# Mutating an antibody Fv against the phosphocarrier protein HPr

The antibody covered a largely helical face of HPr from Eubacteriales, where exposed leucines and alanines lay among several lysines and the edges of nearby loops and strands.

Target sequence: MESFTYTIKCEIGIHARPAAMLVKQTQSYTSEVILSAQGKRANAKKLLAVLKLGVSKEVKVTVTLEGPDEAKEAQILEQYFQKNL

Starting Fv: VH: EVQLVESGGGLVQPGGSLRLSCAASGFTYSLYFMNWVRQAPGKGLEWVSYIFNGGPLTYYADSVKGRFTISRDNAKNSLYLQMNSLRAEDTAVYYCARLILKLRGGHYISSIQYWGQGTLVTVSS VL: DIVMTQSPLSLPVTPGEPASISCRSSQSLVLFSGINDLDWYLQKPGQSPQLLIYLASNRYSGVPDRFSGSGSGTDFTLKISRVEAEDVGVYYCMQSTDSPTFGQGTRLEIK

All structures and binding outcomes here came from computation, not measurement. Numbering runs sequentially along each chain, not by an antibody convention. Each step was compared with the parent sequence, the best design up to that point.

## Step 1

Heavy-chain L101F with light-chain T97Q was predicted to leave the antibody binding about as tightly. Heavy-chain Phe101 gave up the leucine's packing on target Leu48 and Leu51, apparently at little cost, while light-chain position 97 only grazed HPr with either side chain. Neither mutation was kept.

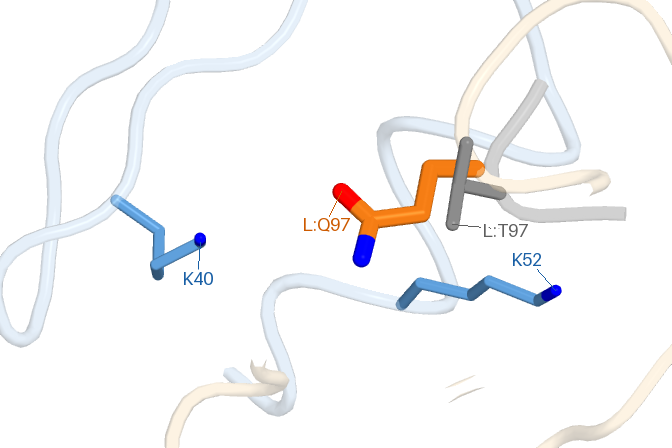
Light-chain T97Q near target Lys40 and Lys52, with the old side chain gray, the new one orange and target residues blue. Each close-up shows one of several predicted models, with close polar atoms joined by dashes; the discussion ignores those that don't recur across predictions.

## Step 2

The heavy-chain F52D and L103M substitutions reduced predicted affinity. Heavy-chain Phe52 had rested on target Ala20 and Leu47, a nonpolar patch ill suited to a carboxylate, and the aspartate made no stable contact. Heavy-chain Met103 reached target His15, but the pair was dropped.

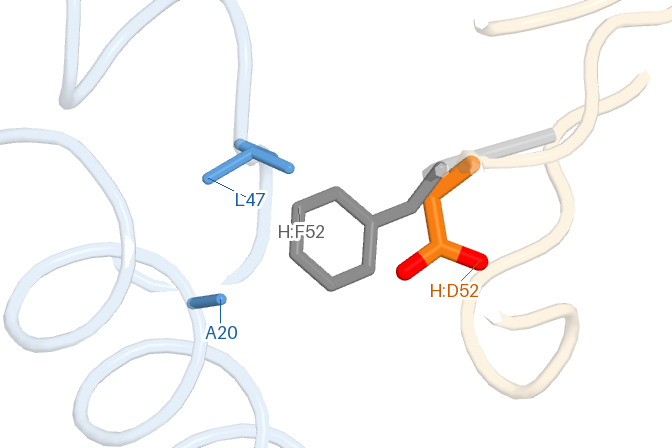
Heavy-chain F52D with target Ala20 and Leu47.

## Step 3

The predicted effect of light-chain D37W and D98V was a large reduction in binding. The aspartates had formed salt bridges with target Lys52 and Lys46, respectively. The variant could not be placed reliably on HPr, so charge loss was only a plausible explanation. The parent sequence stood.

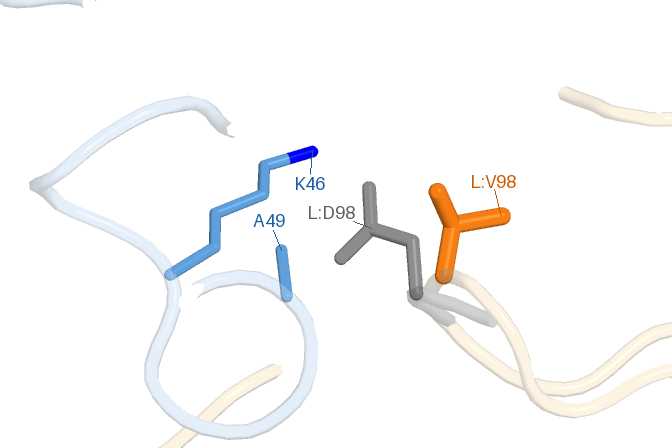
Light-chain D98V laid onto the parent's pose, with target Lys46 and Ala49.

## Step 4

Light-chain S33D and S96T were expected to tighten binding, and both were carried forward. Light-chain Thr96 preserved the serine's backbone and side-chain hydrogen bonds to target Lys52, and light-chain position 33 made no lasting contact before or after. A negative charge might suit this lysine-rich face, but the contacts did not explain the gain.

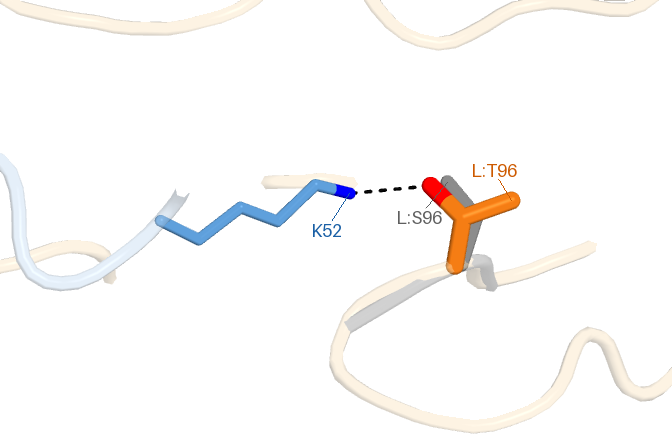
Light-chain S96T with target Lys52.

## Step 5

The heavy-chain G55L and L57V substitutions enhanced predicted affinity and joined the parent sequence. Where glycine had offered nothing, heavy-chain Leu55 lay against target Ala20, Met21 and Lys24. Heavy-chain Val57 retained contact with target Ala20, Val23 and Lys24 and added Leu47. Fuller coverage of this nonpolar surface may have helped.

Hydrogen bonds shifted too. Heavy-chain Tyr59 lost those to target Gln27 and the Lys45 and Leu47 backbone. Heavy-chain Tyr50 gained bonds to the target backbone at Leu47 and Leu48, and the heavy-chain Pro56 backbone gained one to target Lys24.

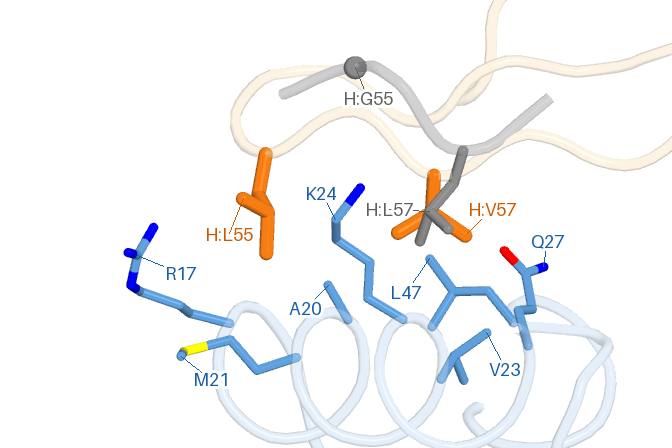
Heavy-chain G55L and L57V with target Ala20, Met21, Val23, Lys24 and Leu47.

## Step 6

For heavy-chain F33Y with light-chain F32M, the computed effect was a steep fall in binding. Heavy-chain Phe33 had covered target Leu47, Leu48 and Leu51, but tyrosine held only Leu47. Light-chain Phe32 had spanned target Gln38, Leu53 and Gly54, but methionine held only Gln38. Either loss of packing could have been responsible, and both mutations were discarded.

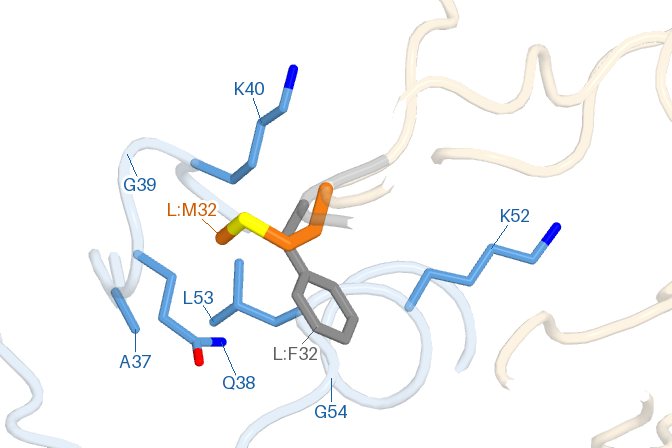
Light-chain F32M with target Gln38, Leu53 and Gly54.

## Step 7

With heavy-chain L31I, the antibody was predicted to bind more tightly, and the mutation was retained. The leucine had made no persistent contact, and isoleucine merely brushed target Ala16. Elsewhere, heavy-chain Leu99 settled against target Leu48, while heavy-chain Pro56 lost its hydrogen bond. The benefit may therefore have been indirect.

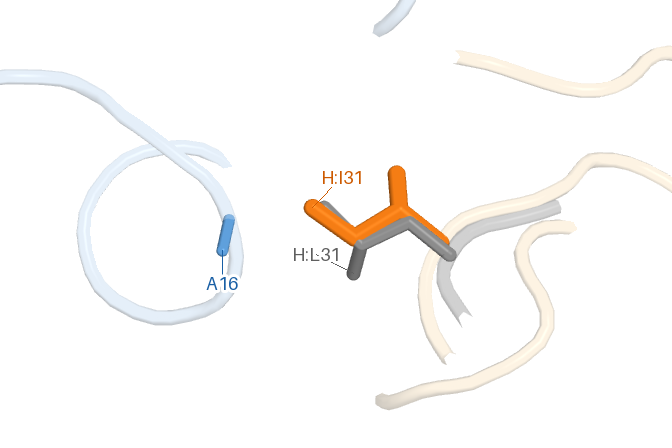
Heavy-chain L31I with target Ala16.

## Step 8

The heavy-chain F52Y and Y59D substitutions were roughly neutral for predicted affinity and were not adopted. Heavy-chain Tyr52 stayed on target Ala20 and Leu47 but lost Ala16. Heavy-chain Asp59 left target Lys45 and formed a salt bridge with Lys46, while light-chain Asp98 lost its own. The lysine seemed simply to have changed partners.

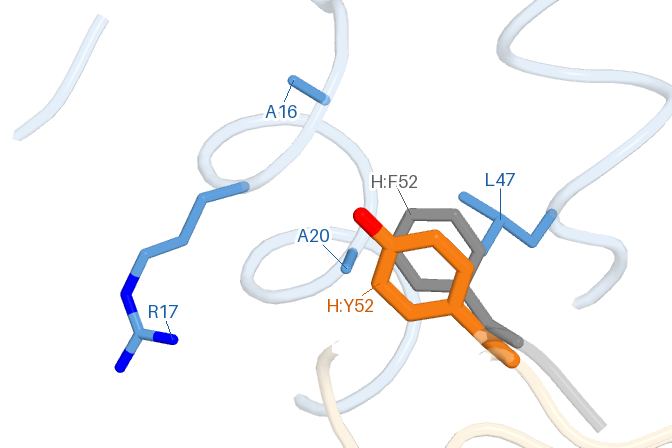
Heavy-chain F52Y with target Ala16, Ala20 and Leu47.

## Step 9

The effect of heavy-chain F52L, judged against the parent sequence, was a predicted reduction, so phenylalanine stayed. Leucine touched target Leu47 but missed Ala16 and Ala20. Heavy-chain Leu55 also came away from target Ala20 and Met21, and heavy-chain Leu99 from target Leu48. Hydrophobicity alone seemed insufficient without the ring's breadth.

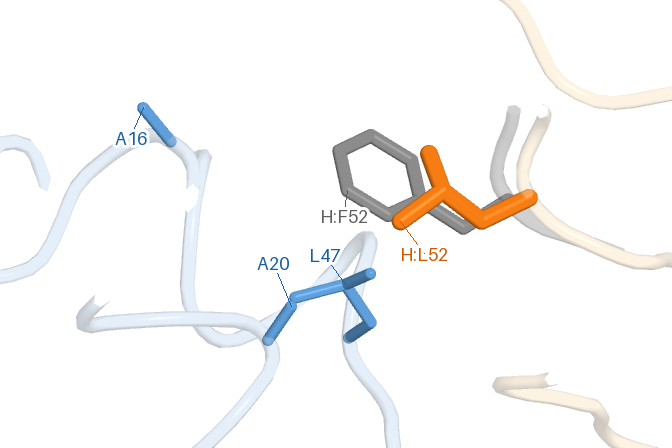
Heavy-chain F52L with target Ala16, Ala20 and Leu47.

## Step 10

Heavy-chain Y108W with light-chain D37S left modelled binding far weaker, and neither was kept. Heavy-chain Tyr108 had lain across target His15, Leu51 and Lys52, whereas tryptophan engaged only Lys52. Light-chain Ser37 replaced the salt bridge to that lysine with a hydrogen bond, and light-chain Leu31 and Thr96 each lost a contact with it. The whole cradle around the lysine appeared to loosen.

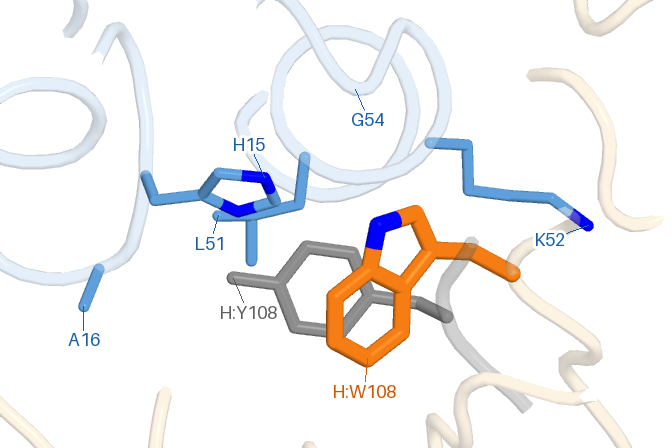
Heavy-chain Y108W with target His15, Leu51 and Lys52.

## Step 11

The heavy-chain Y108F and light-chain D98G substitutions sharply reduced predicted affinity and were set aside. Heavy-chain Phe108 held target His15 and Leu51 but not Lys52. Glycine removed the salt bridge to target Lys46, this time with no replacement, and light-chain Pro100 slipped off target Leu48. The cost could not be assigned to the missing hydroxyl or the missing charge alone.

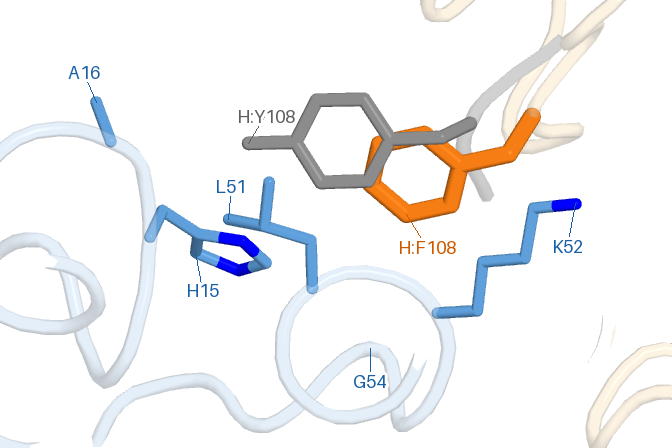
Heavy-chain Y108F with target His15, Leu51 and Lys52.

## Step 12

The modelled effect of heavy-chain Y108W with light-chain F32D was a reduction in binding. Here the tryptophan hydrogen-bonded to target His15 and packed on it and Leu51, but missed Lys52. Light-chain Asp32 made none of the phenylalanine's contacts, and light-chain Thr96 lost its backbone bond to target Lys52. The parent sequence was unchanged.

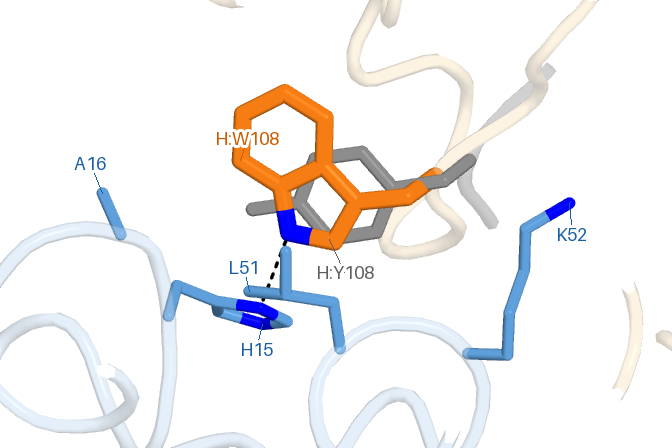
Heavy-chain Y108W with target His15, Leu51 and Lys52.

## Step 13

Heavy-chain G54L with light-chain F32D was predicted to weaken binding greatly, and the pair was dropped. Heavy-chain Leu54 reached target Ala16, which glycine had not, and heavy-chain Leu55 picked up target Arg17. Light-chain Asp32 again abandoned target Gln38, Leu53 and Gly54, a loss that the added packing apparently could not offset.

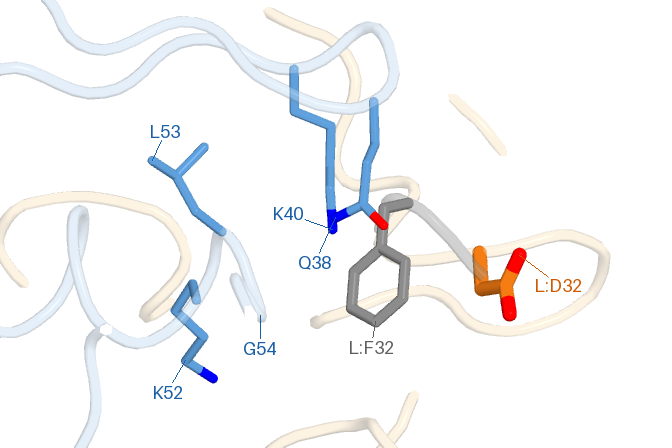
Light-chain F32D with target Gln38, Leu53 and Gly54.

## Step 14

The heavy-chain Y108L and light-chain T96W substitutions greatly reduced computed affinity and were discarded. Heavy-chain Leu108 kept target Leu51 and Lys52 but lost His15. Light-chain Trp96 kept the backbone bond to target Lys52 but not the side-chain one. Heavy-chain Tyr50 and light-chain Pro100 each lost a contact with target Leu48, perhaps through crowding by the indole.

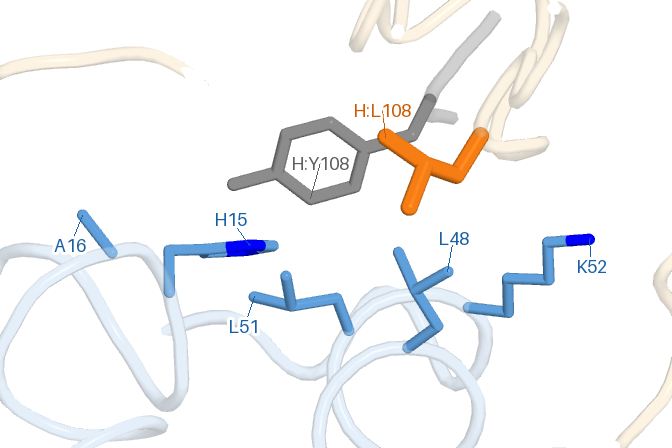
Heavy-chain Y108L with target His15, Leu51 and Lys52.

## Step 15

The expected effect of heavy-chain L101I with light-chain F32E was a large reduction in binding, and neither was retained. Heavy-chain position 101 only skimmed target Leu48 and Leu51 either way, though heavy-chain Leu99 lost its packing. Glutamate, like aspartate, found no firm contact at light-chain position 32, suggesting that this site preferred a ring to a charge.

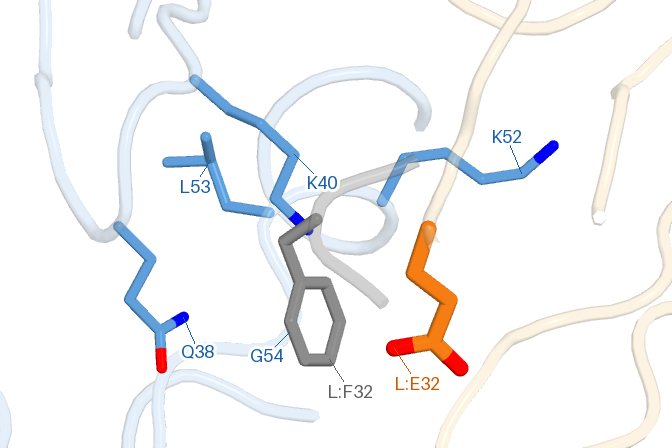
Light-chain F32E with target Gln38, Leu53 and Gly54.

## Step 16

Heavy-chain F33Y and S110N were predicted to leave the antibody binding much less tightly, and both were dropped. As before, heavy-chain Tyr33 lost target Leu48, hinting that a hydroxyl fitted poorly among the leucines. Heavy-chain Asn110 kept the serine's hydrogen bond to target Lys52 and added packing, but light-chain Thr96 lost its backbone bond there.

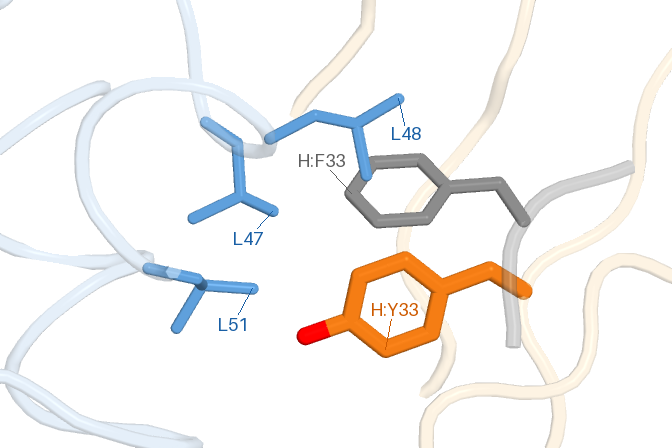
Heavy-chain F33Y with target Leu47, Leu48 and Leu51.

## Step 17

The light-chain P100A substitution reduced predicted affinity, so proline stayed. Its ring had rested on target Leu48, which alanine no longer held. Proline may also have steadied CDR-L3 by restricting its backbone.

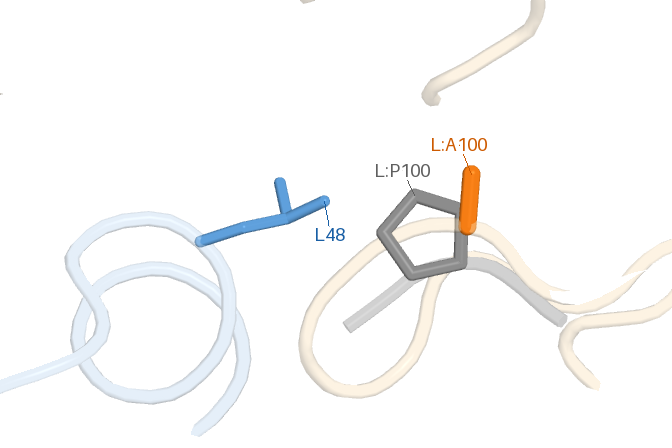
Light-chain P100A with target Leu48.

## Step 18

The predicted effect of heavy-chain V57M and L101D was a severe loss of binding, and neither was kept. The valine had fitted against target Ala20, Val23 and Leu47, and the leucine had bordered target Leu48 and Leu51. No trustworthy pose emerged, so both a bulkier side chain and a charge beside leucines remained suspects.

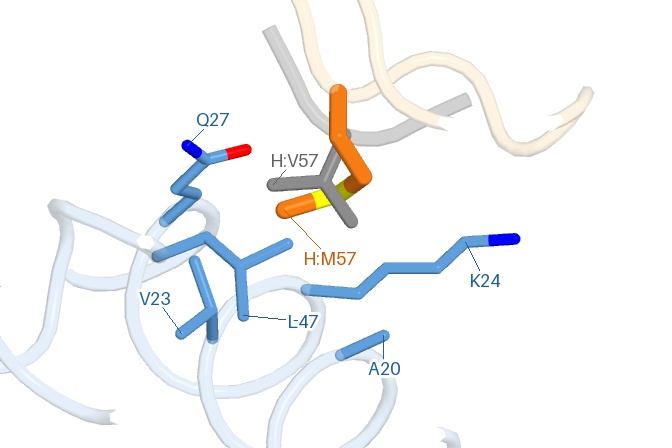
Heavy-chain V57M with target Ala20, Val23 and Leu47.

## The final design

The best design came from step 7 and carried heavy-chain L31I, G55L and L57V with light-chain S33D and S96T. Its interface was modelled confidently, and its predicted binding was far better than the starting antibody's.

Final Fv: VH: EVQLVESGGGLVQPGGSLRLSCAASGFTYSIYFMNWVRQAPGKGLEWVSYIFNGLPVTYYADSVKGRFTISRDNAKNSLYLQMNSLRAEDTAVYYCARLILKLRGGHYISSIQYWGQGTLVTVSS VL: DIVMTQSPLSLPVTPGEPASISCRSSQSLVLFDGINDLDWYLQKPGQSPQLLIYLASNRYSGVPDRFSGSGSGTDFTLKISRVEAEDVGVYYCMQTTDSPTFGQGTRLEIK

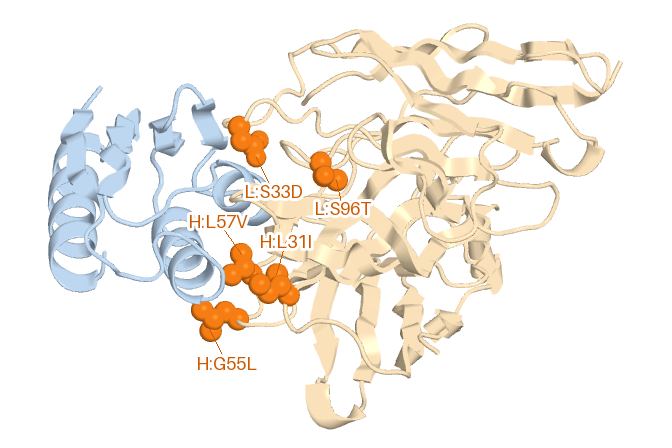
The whole final complex, with HPr pale blue, the antibody pale orange and side chains that differ from the start as orange spheres.

## What HPr wants from a binder

The predictions favored close nonpolar cover of the target's helices. Heavy-chain Phe33 lay over target Leu47, Leu48 and Leu51, supported at Leu48 by heavy-chain Tyr50 and Leu99 and light-chain Pro100. Around target Ala20, they favored an aromatic ring at heavy-chain 52 and aliphatic side chains at 55 and 57. Light-chain Phe32 covered target Gln38, Leu53 and Gly54, and heavy-chain Tyr108 spanned target His15, Leu51 and Lys52.

They also favored polar partners for the target's lysines: light-chain Asp37, light-chain Thr96 and heavy-chain Ser110 for Lys52, and a carboxylate such as light-chain Asp98 for Lys46.

The changes to avoid were acids in place of the packing rings, smaller side chains at heavy-chain 52 or light-chain 100, tyrosine at heavy-chain 33, replacement of heavy-chain Tyr108, and uncompensated loss of a salt bridge. Only heavy-chain L31I and F52L and light-chain P100A were tried alone, so the other preferences remained inferences from paired mutations.